Engineer: The target is a bacterial NAD(P)H-dependent oxidoreductase: MIKILAISGSLRKNSYNSALLRAMIKLAPENVSVEFFEGLGELPLFNPDSEELEIPSVIHFRNQLASHDGIVIASPEYAHGVTGAMKNALDWVVGSGELVYKPVAVINAAPHATYAYASIIETLRVMTADIDPVASKVLPSAGQKLSTDEIYTHKEISNALRSTLVSLAQTIRSRDAATSSEKNASWNLF

The starting minibinder is: MDYEEVMALSPEDQRRAMQDIHVEYIALRRQGKLTHRQERRYRHLKRIVFLYLLGEPPSSLDQ

Predicted complex (target, then binder):
């Protein structure tokens, strides 16, 4: 069973980015599970002085990342940037390294939101994440924001989300096969 | 290689060097028990990672 963690950069209850990720739970292909990360808003503001402290919300987040084979990220763009909540979450794992060689896909629900997308990609790149360029894509527009249930039944958007999950699952399988043949390789230390 | 040597590289070479440094740092961080040599290496790499990715050295007195 391939385990994928979905992380929304939005803390809003009725976020379209969150709805897209929650729809992936039902859209997951055979032998893939998707879990939506509920705790983003519980993370304290990152301070390097606190990096090694045993903060329960941070421990939980790091453990969720470590226990999943791949990550899917979707974030709205706030003032030409990634959301504060998403950037804060990423900061908390710079020193602990749960994203090092972790397969990651970044989906973009807003074609004009190019700054946040580029920022997230660069942040993940410098953190040595394994960004899946095929799974990371701009989603087709529905002309309006849909609920999770409406996304699930929307042909074009649901197919794009399935495609992201299929591609990410293939990347995870390929990485597992390579890691098995190269036992004790540096990236297999997690 | 130390932080000053990393920053003297071209941007692309910095990226390649930091990938190797980051991976070794995480491997040592997760090993648990370190030898004296590994502990020195760990502190050395941690300083580079924190300066490069966070803009500040670690706050520990041993760093």
């Amino acid at each position: 069973m391939i385990k994928i963690l979905a992380i929304s950069g939005s803390l809003r209850k009725n976020s379209y980015n969150s709805a897209l990720l929650r729809a992936m739970i039902k859209l997951a292909p055979e032998n893939v599970s998707v879990e939506f990360f509920e705790g983003l808003g519980e993370l304290p503001l990152f301070n390097p002085d606190s990096e090694e402290l045993e903060i329960p919300s941070v421990i939980h987040f790091r453990n969720q990342l470590a226990s999943h084979d791949g990550i899917v990220i979707a974030s709205p763009e706030y003032a030409h940037g990634v959301t504060g909540a998403m950037k804060n979450a990423l900061d908390w794992v710079v020193g602990s390294g749960e994203l090092v060689y972790k397969p990651v896909a970044v989906i973009n629900a807003a074609p004009h939101a190019t700054y946040a997308y580029a920022s997230i990609i660069e942040t993940l790149r410098v953190m040595t994440a394994d960004i899946d360029p095929v799974a990371s894509k701009v989603l087709p527009s529905a002309g309006q924001k849909l609920s999770t249930d409406e996304i699930y039944t929307h042909k074009e958007i649901s197919n794009a989300l399935r495609s992201t999950l299929v591609s990410l699952a293939q990347t995870i399988r390929s990485r597992d096969a390579a890691t098995s043949s190269e036992k004790n390789a540096s990236w297999n230390l997690f | 290689m130390d932080y000053e040597e990393v920053m003297a590289l071209s941007p692309e070479d910095q990226r390649r060097a930091m990938q190797d440094i980051h991976v070794e740092y995480i491997a040592l961080r997760r090993q648990g028990k370190l030898t004296h040599r590994q502990e020195r290496r760990y502190r050395h790499l941690k300083r580079i990672v924190f300066l490069y990715l966070l803009g500040e050295p670690p706050s520990s007195l041993d760093q």

Analyst: Every structure and binding outcome here is predicted by computation rather than measured.

Engineer: The first step makes F50D and L54V in the binder's third helix. What do the old residues touch?

Analyst: F50 rests against target E51, and L54 against target F46 and V94. Predicted affinity falls, and no reliable pose emerges. An acid near E51 or lost hydrophobic bulk could be responsible. The start remains the running best.

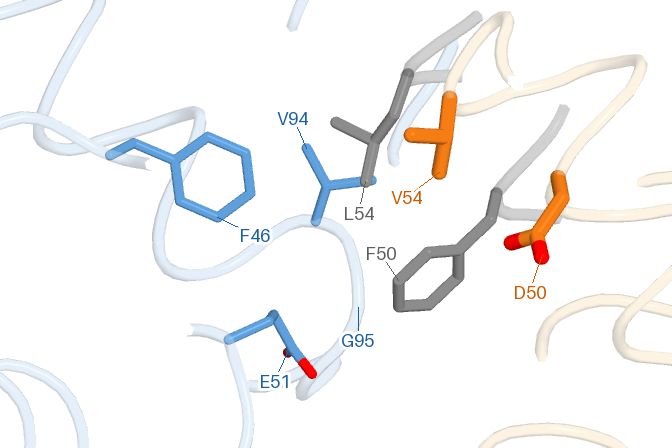
F50D and L54V near target F46, E51 and V94, with old side chains gray, new ones orange and target residues blue. Each close-up shows one of several predicted models, with close polar atoms joined by dashes; the description keeps to bonds found in a majority of the models.

Engineer: What about R29I in helix 2?

Analyst: R29 forms a salt bridge with target E51, lies against G95 and S96, and hydrogen-bonds to G95's backbone, but sits near positive R62. Predicted affinity holds level, so R29 stays. Isoleucine only grazes G95 and S96. The pose shifts, and binder K46 reaches E51, perhaps compensating.

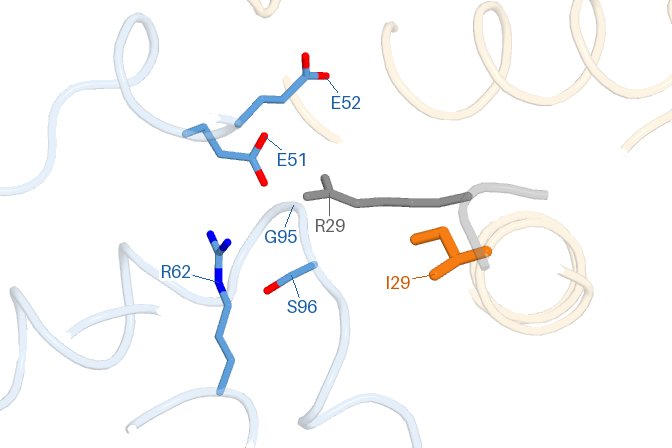
R29I beside target E51, R62, G95 and S96.

Engineer: Next come A27R in helix 2 and K46R in helix 3.

Analyst: A27 has no stable contact, while K46 pairs with target E52. The replacements are predicted to be harmless, without displacing the running best. R27 finds no partner. R46 keeps the positive charge and bridges both E51 and E52, to no apparent benefit.

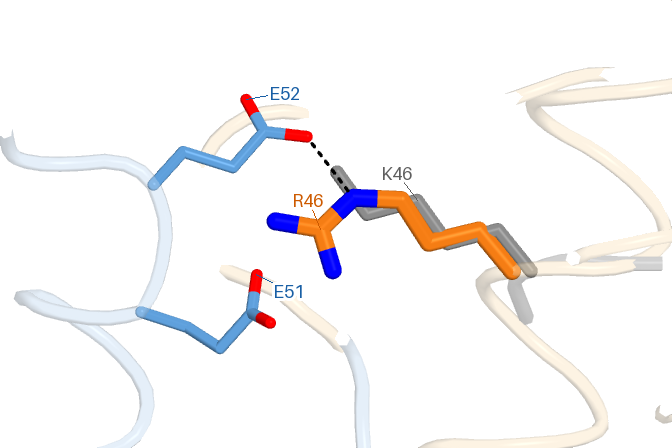
K46R with target E51 and E52.

Engineer: And H36D, in helix 3?

Analyst: H36 makes no lasting contact with the target. Predicted affinity is essentially unchanged, and H36 stays. Aspartate makes none either, which probably explains the indifference.

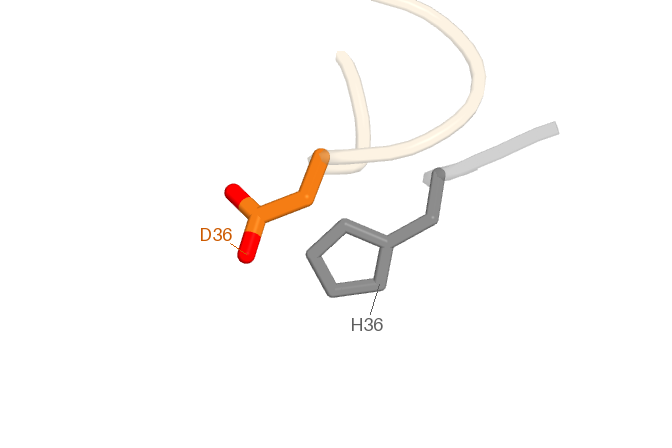
H36D, with no target residue close enough to draw.

Engineer: How does V23Q fare in helix 2?

Analyst: V23 leans on target Y101. The replacement is predicted to be harmful and is dropped. No dependable pose appears, but a polar amide plausibly suits that aromatic neighbor less than a compact hydrocarbon does.

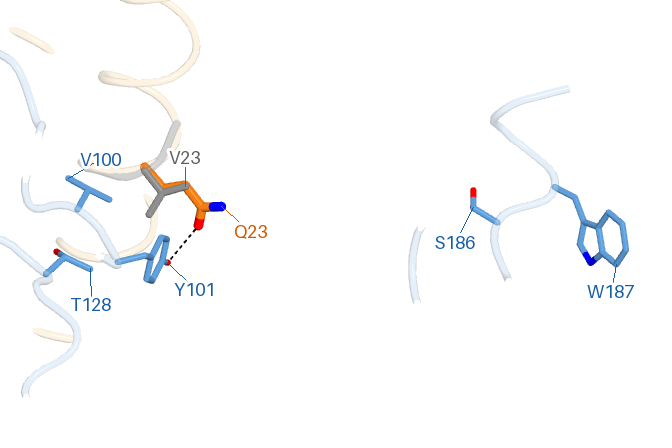
V23Q near target V100, Y101 and T128.

Engineer: Suppose we combine Q19I in helix 2 with F50Y.

Analyst: Q19 touches target T128, and F50 touches E51. The calculation has no real preference, so the start stands. I19 still meets T128, while Y50 hydrogen-bonds to E51 and contacts G95. Binder Y25 and R29 each lose some hold on G95, possibly cancelling any gain.

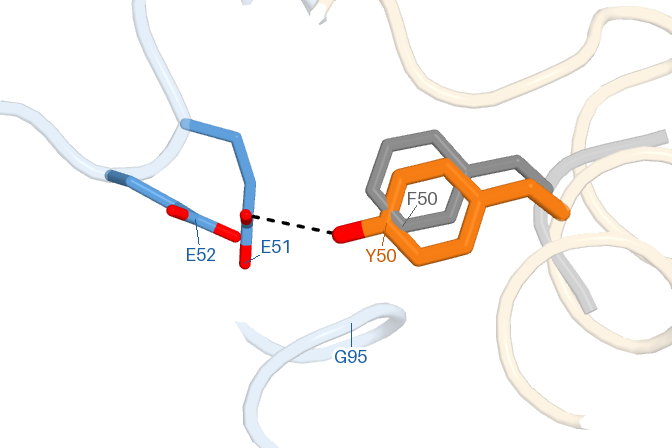
F50Y beside target E51 and G95.

Engineer: The next step brings D2T near the N-terminus, H22Y in helix 2 and L54F.

Analyst: D2 has no steady partner. H22 contacts target V100 and M127 and hydrogen-bonds to T128 and the V94 backbone; L54 sits against F46 and V94. Predicted affinity rises sharply, making this the running best. Y22 loses the T128 bond, keeps the rest and also presses against V94. F54 adds P48, while T2 remains uninvolved. Larger rings probably cover this hydrophobic surface better, though neither can be credited alone.

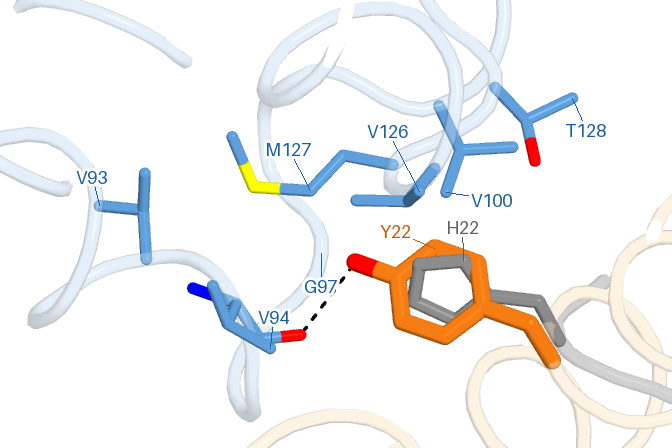
H22Y among target V94, V100, M127 and T128.

Engineer: From there, what do V23F, F50Y and L61Q do?

Analyst: V23 now touches target Y101, T128 and W187, F50 brushes P48 and E51, and L61, in the tail, has no regular contact. Predicted affinity is much lower, so none is kept. F23 meets Y101, L189 and F190, Y50 bonds to E51, and Q61 stays unengaged. Binder Y25 and R29 stop packing against G95. Since F50Y appeared in a neutral step, I suspect the bulk at 23.

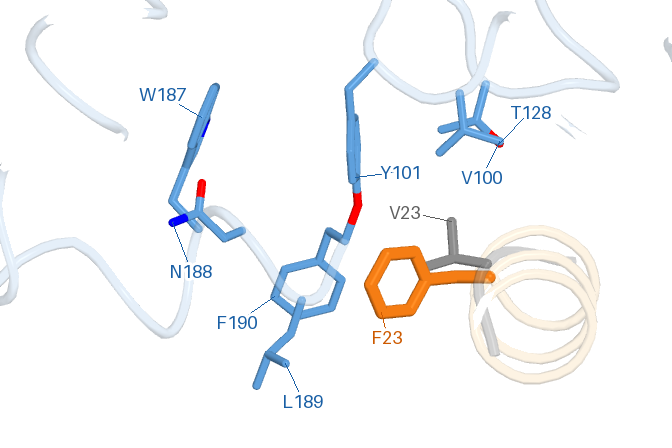
V23F near target Y101, W187, L189 and F190.

Engineer: Consider Y42F and K46Y in helix 3, with P57V in the tail.

Analyst: Y42 hydrogen-bonds to target E52, K46 forms a salt bridge with it, and P57 lacks a steady contact. The set is disfavored by the calculation and discarded. None of the new residues holds the target, and binder Y25 and R29 loosen from G95. Removing both the hydroxyl and the charge that suit E52 is a likely cause.

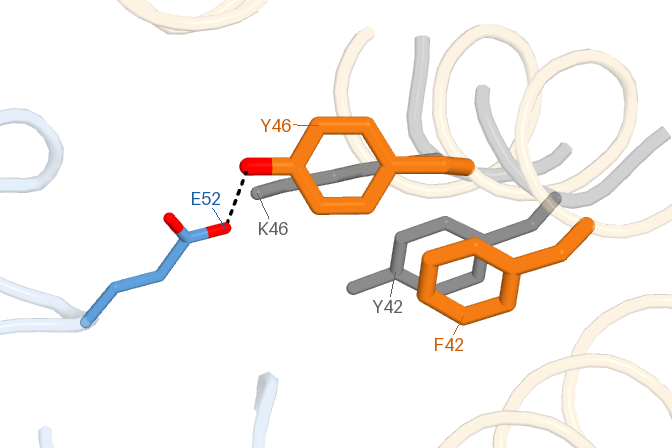
Y42F and K46Y beside target E52.

Engineer: What if helix 2 takes R15Q, R29N and R30N?

Analyst: R15 pairs with target E122, R29 engages E51, G95 and S96, and R30 holds E98 and the S96 backbone. Predicted affinity hardly moves, and the running best stands. Q15 lies against R125, the asparagines only skim the loop around S96, and binder Y42 releases E52. These salt bridges seem dispensable, perhaps because water competes for exposed charges.

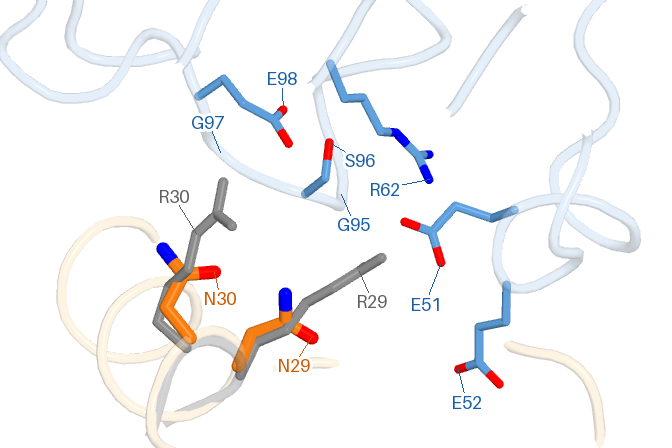
R29N and R30N near target E51, S96 and E98.

Engineer: Then R15N with Y22E?

Analyst: R15 has its bridge to target E122, and Y22 covers V94, V100 and M127. The pair is predicted to diminish binding greatly and is set aside. Without a trustworthy pose, I can only infer that a carboxylate fits this hydrophobic patch poorly, especially as an amide at 15 was just tolerated.

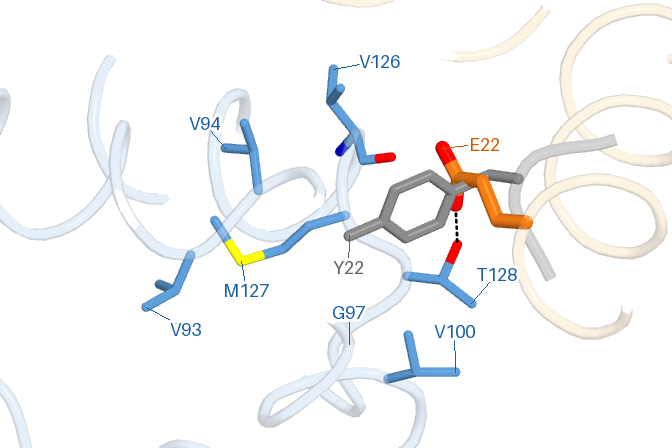
Y22E amid target V94, V100 and M127.

Engineer: Another step combines R15V, D20P in helix 2, and F54L.

Analyst: R15 pairs with target E122, D20 has no stable partner, and F54 contacts F46, P48 and V94. Predicted affinity falls steeply, no convincing pose remains, and nothing carries forward. Proline may disrupt the helix, since it cannot donate a backbone hydrogen bond. Leucine gives up the ring, but the start held a pose with it.

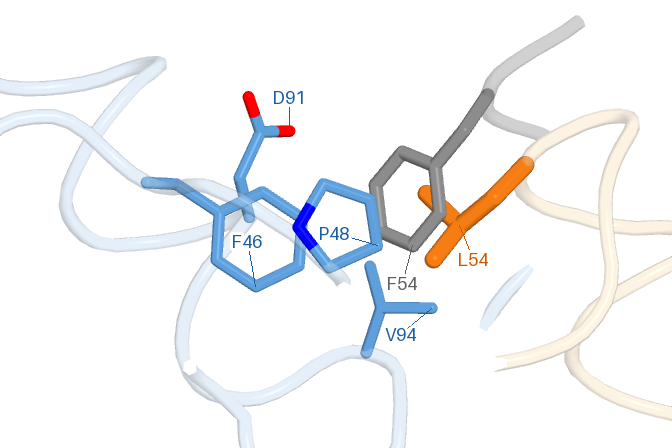
F54L near target F46, P48 and V94.

Engineer: How about L53F alone, in helix 3?

Analyst: L53 nestles against target V94 and V126. The replacement is predicted to be helpful and joins the running best. F53 touches the same valines, presumably filling the space more fully. Meanwhile, binder R30 trades its E98 salt bridge for a bond to the G97 backbone.

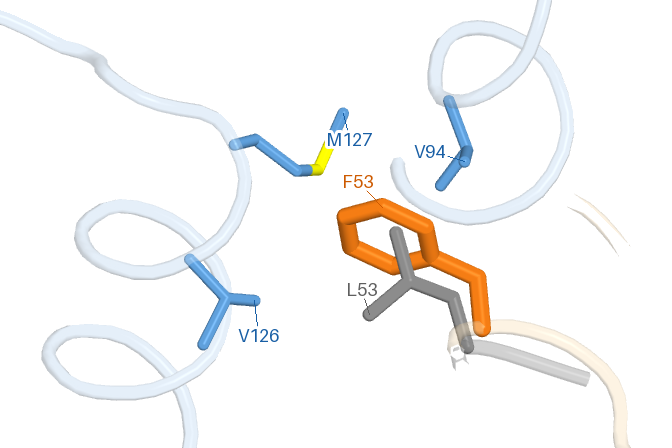
L53F with target V94, V126 and M127.

Engineer: What happens on adding A27M and P57V?

Analyst: Neither A27 nor P57 keeps contact with the target. Predicted affinity is higher, and both are carried forward. M27 reaches target F190, while V57 grazes P48. Binder R30 gains a bond to L189's backbone, F53 adds M127, and F54 exchanges P48 for D91. Methionine against an aromatic ring is a plausible contributor, though the replacements are not separated.

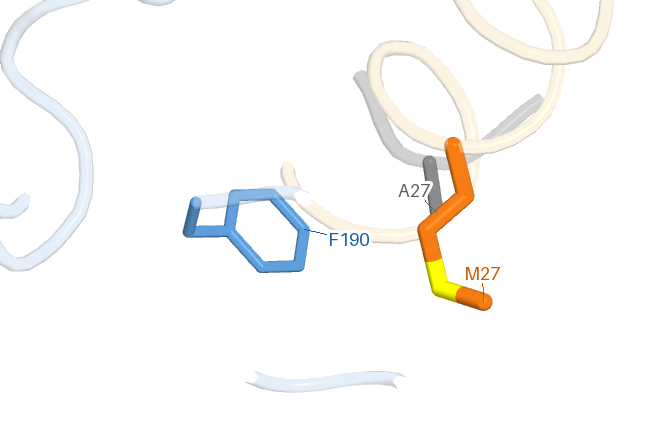
A27M beside target F190.

Engineer: Now take R30A, K46A and F54W.

Analyst: R30 bonds to the target backbone at S96, G97 and L189, K46 pairs with E52, and F54 contacts F46, D91 and V94. The calculation strongly disfavors the combination, leaving the running best intact. Both alanines lose contact. W54 retains F46 and V94, but binder F53 leaves M127. Lost polar anchors or an oversized ring could each contribute.

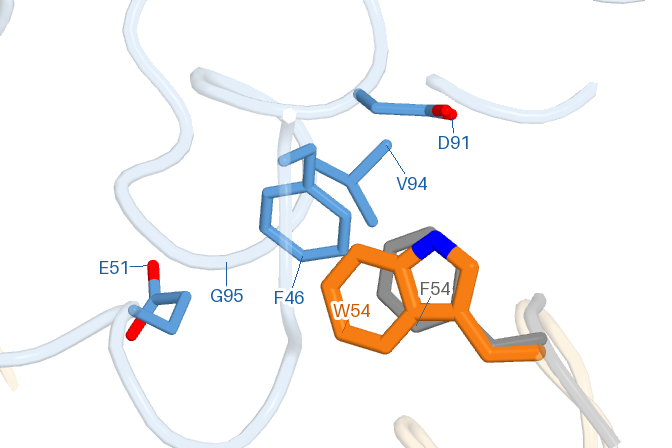
F54W near target F46, D91 and V94.

Engineer: And K46F together with V57S?

Analyst: K46 bridges to target E52, and V57 lightly touches P48. Predicted affinity is far lower, so both are dropped. The new phenylalanine rests on E52 without balancing its charge, S57 has no steady contact, and binder Y42 loses its E52 bond. Leaving that acid unpaired may be costly, although V57S could share the blame.

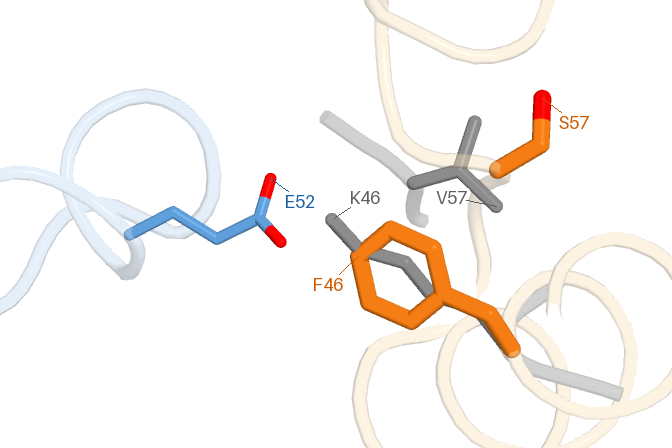
K46F and V57S, with target E52.

Engineer: What does F54E do by itself?

Analyst: F54 lies against target F46, D91 and V94. The replacement is predicted to diminish binding severely and is not kept. Glutamate gives up that packing and puts negative charge near D91, so repulsion probably compounds the lost hydrophobic contact.

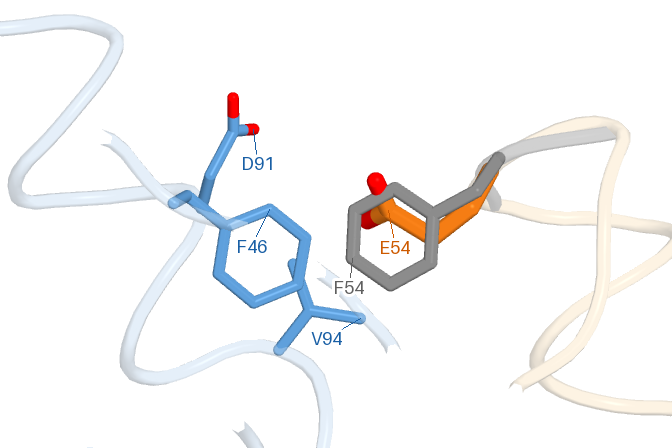
F54E beside target F46, D91 and V94.

Engineer: Which design is best overall?

Analyst: The one carrying D2T, H22Y, A27M, L53F, L54F and P57V, with a confidently modelled interface and predicted affinity far above the start: MTYEEVMALSPEDQRRAMQDIYVEYIMLRRQGKLTHRQERRYRHLKRIVFLYFFGEVPSSLDQ

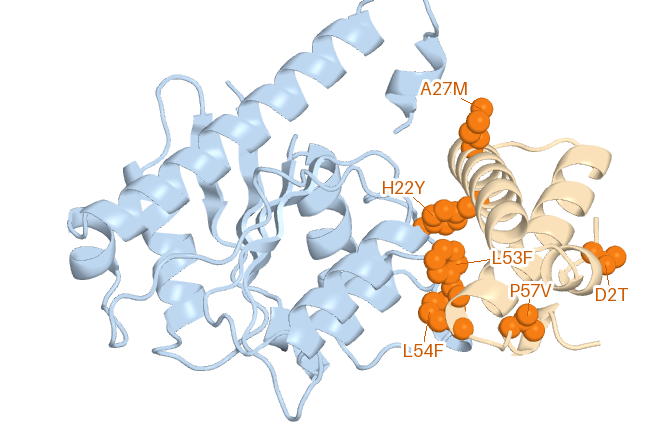
The final complex, with the target pale blue, the binder pale orange and side chains that differ from the start as orange spheres.

Engineer: What does this target want from a binder?

Analyst: The predictions favor aromatic rings around target V94: binder Y22 toward V100 and M127, F53 toward V126, and F54 toward F46. They also favor compact valine at 23 against Y101, and possibly methionine at 27 against F190.

Around that core, the best model has binder Y25, R29 and R30 bonding to the backbone from G95 to G97, though R29 and R30 tolerate some replacement. A positive side chain at 46, supported by Y42, appears to suit target E52; every step removing that charge fares worse, always alongside other replacements.

The clearest things to avoid are glutamate at 54 and glutamine at 23. Combined steps also suggest avoiding an acid at 22 or 50, a bulky ring at 23, and proline within helix 2.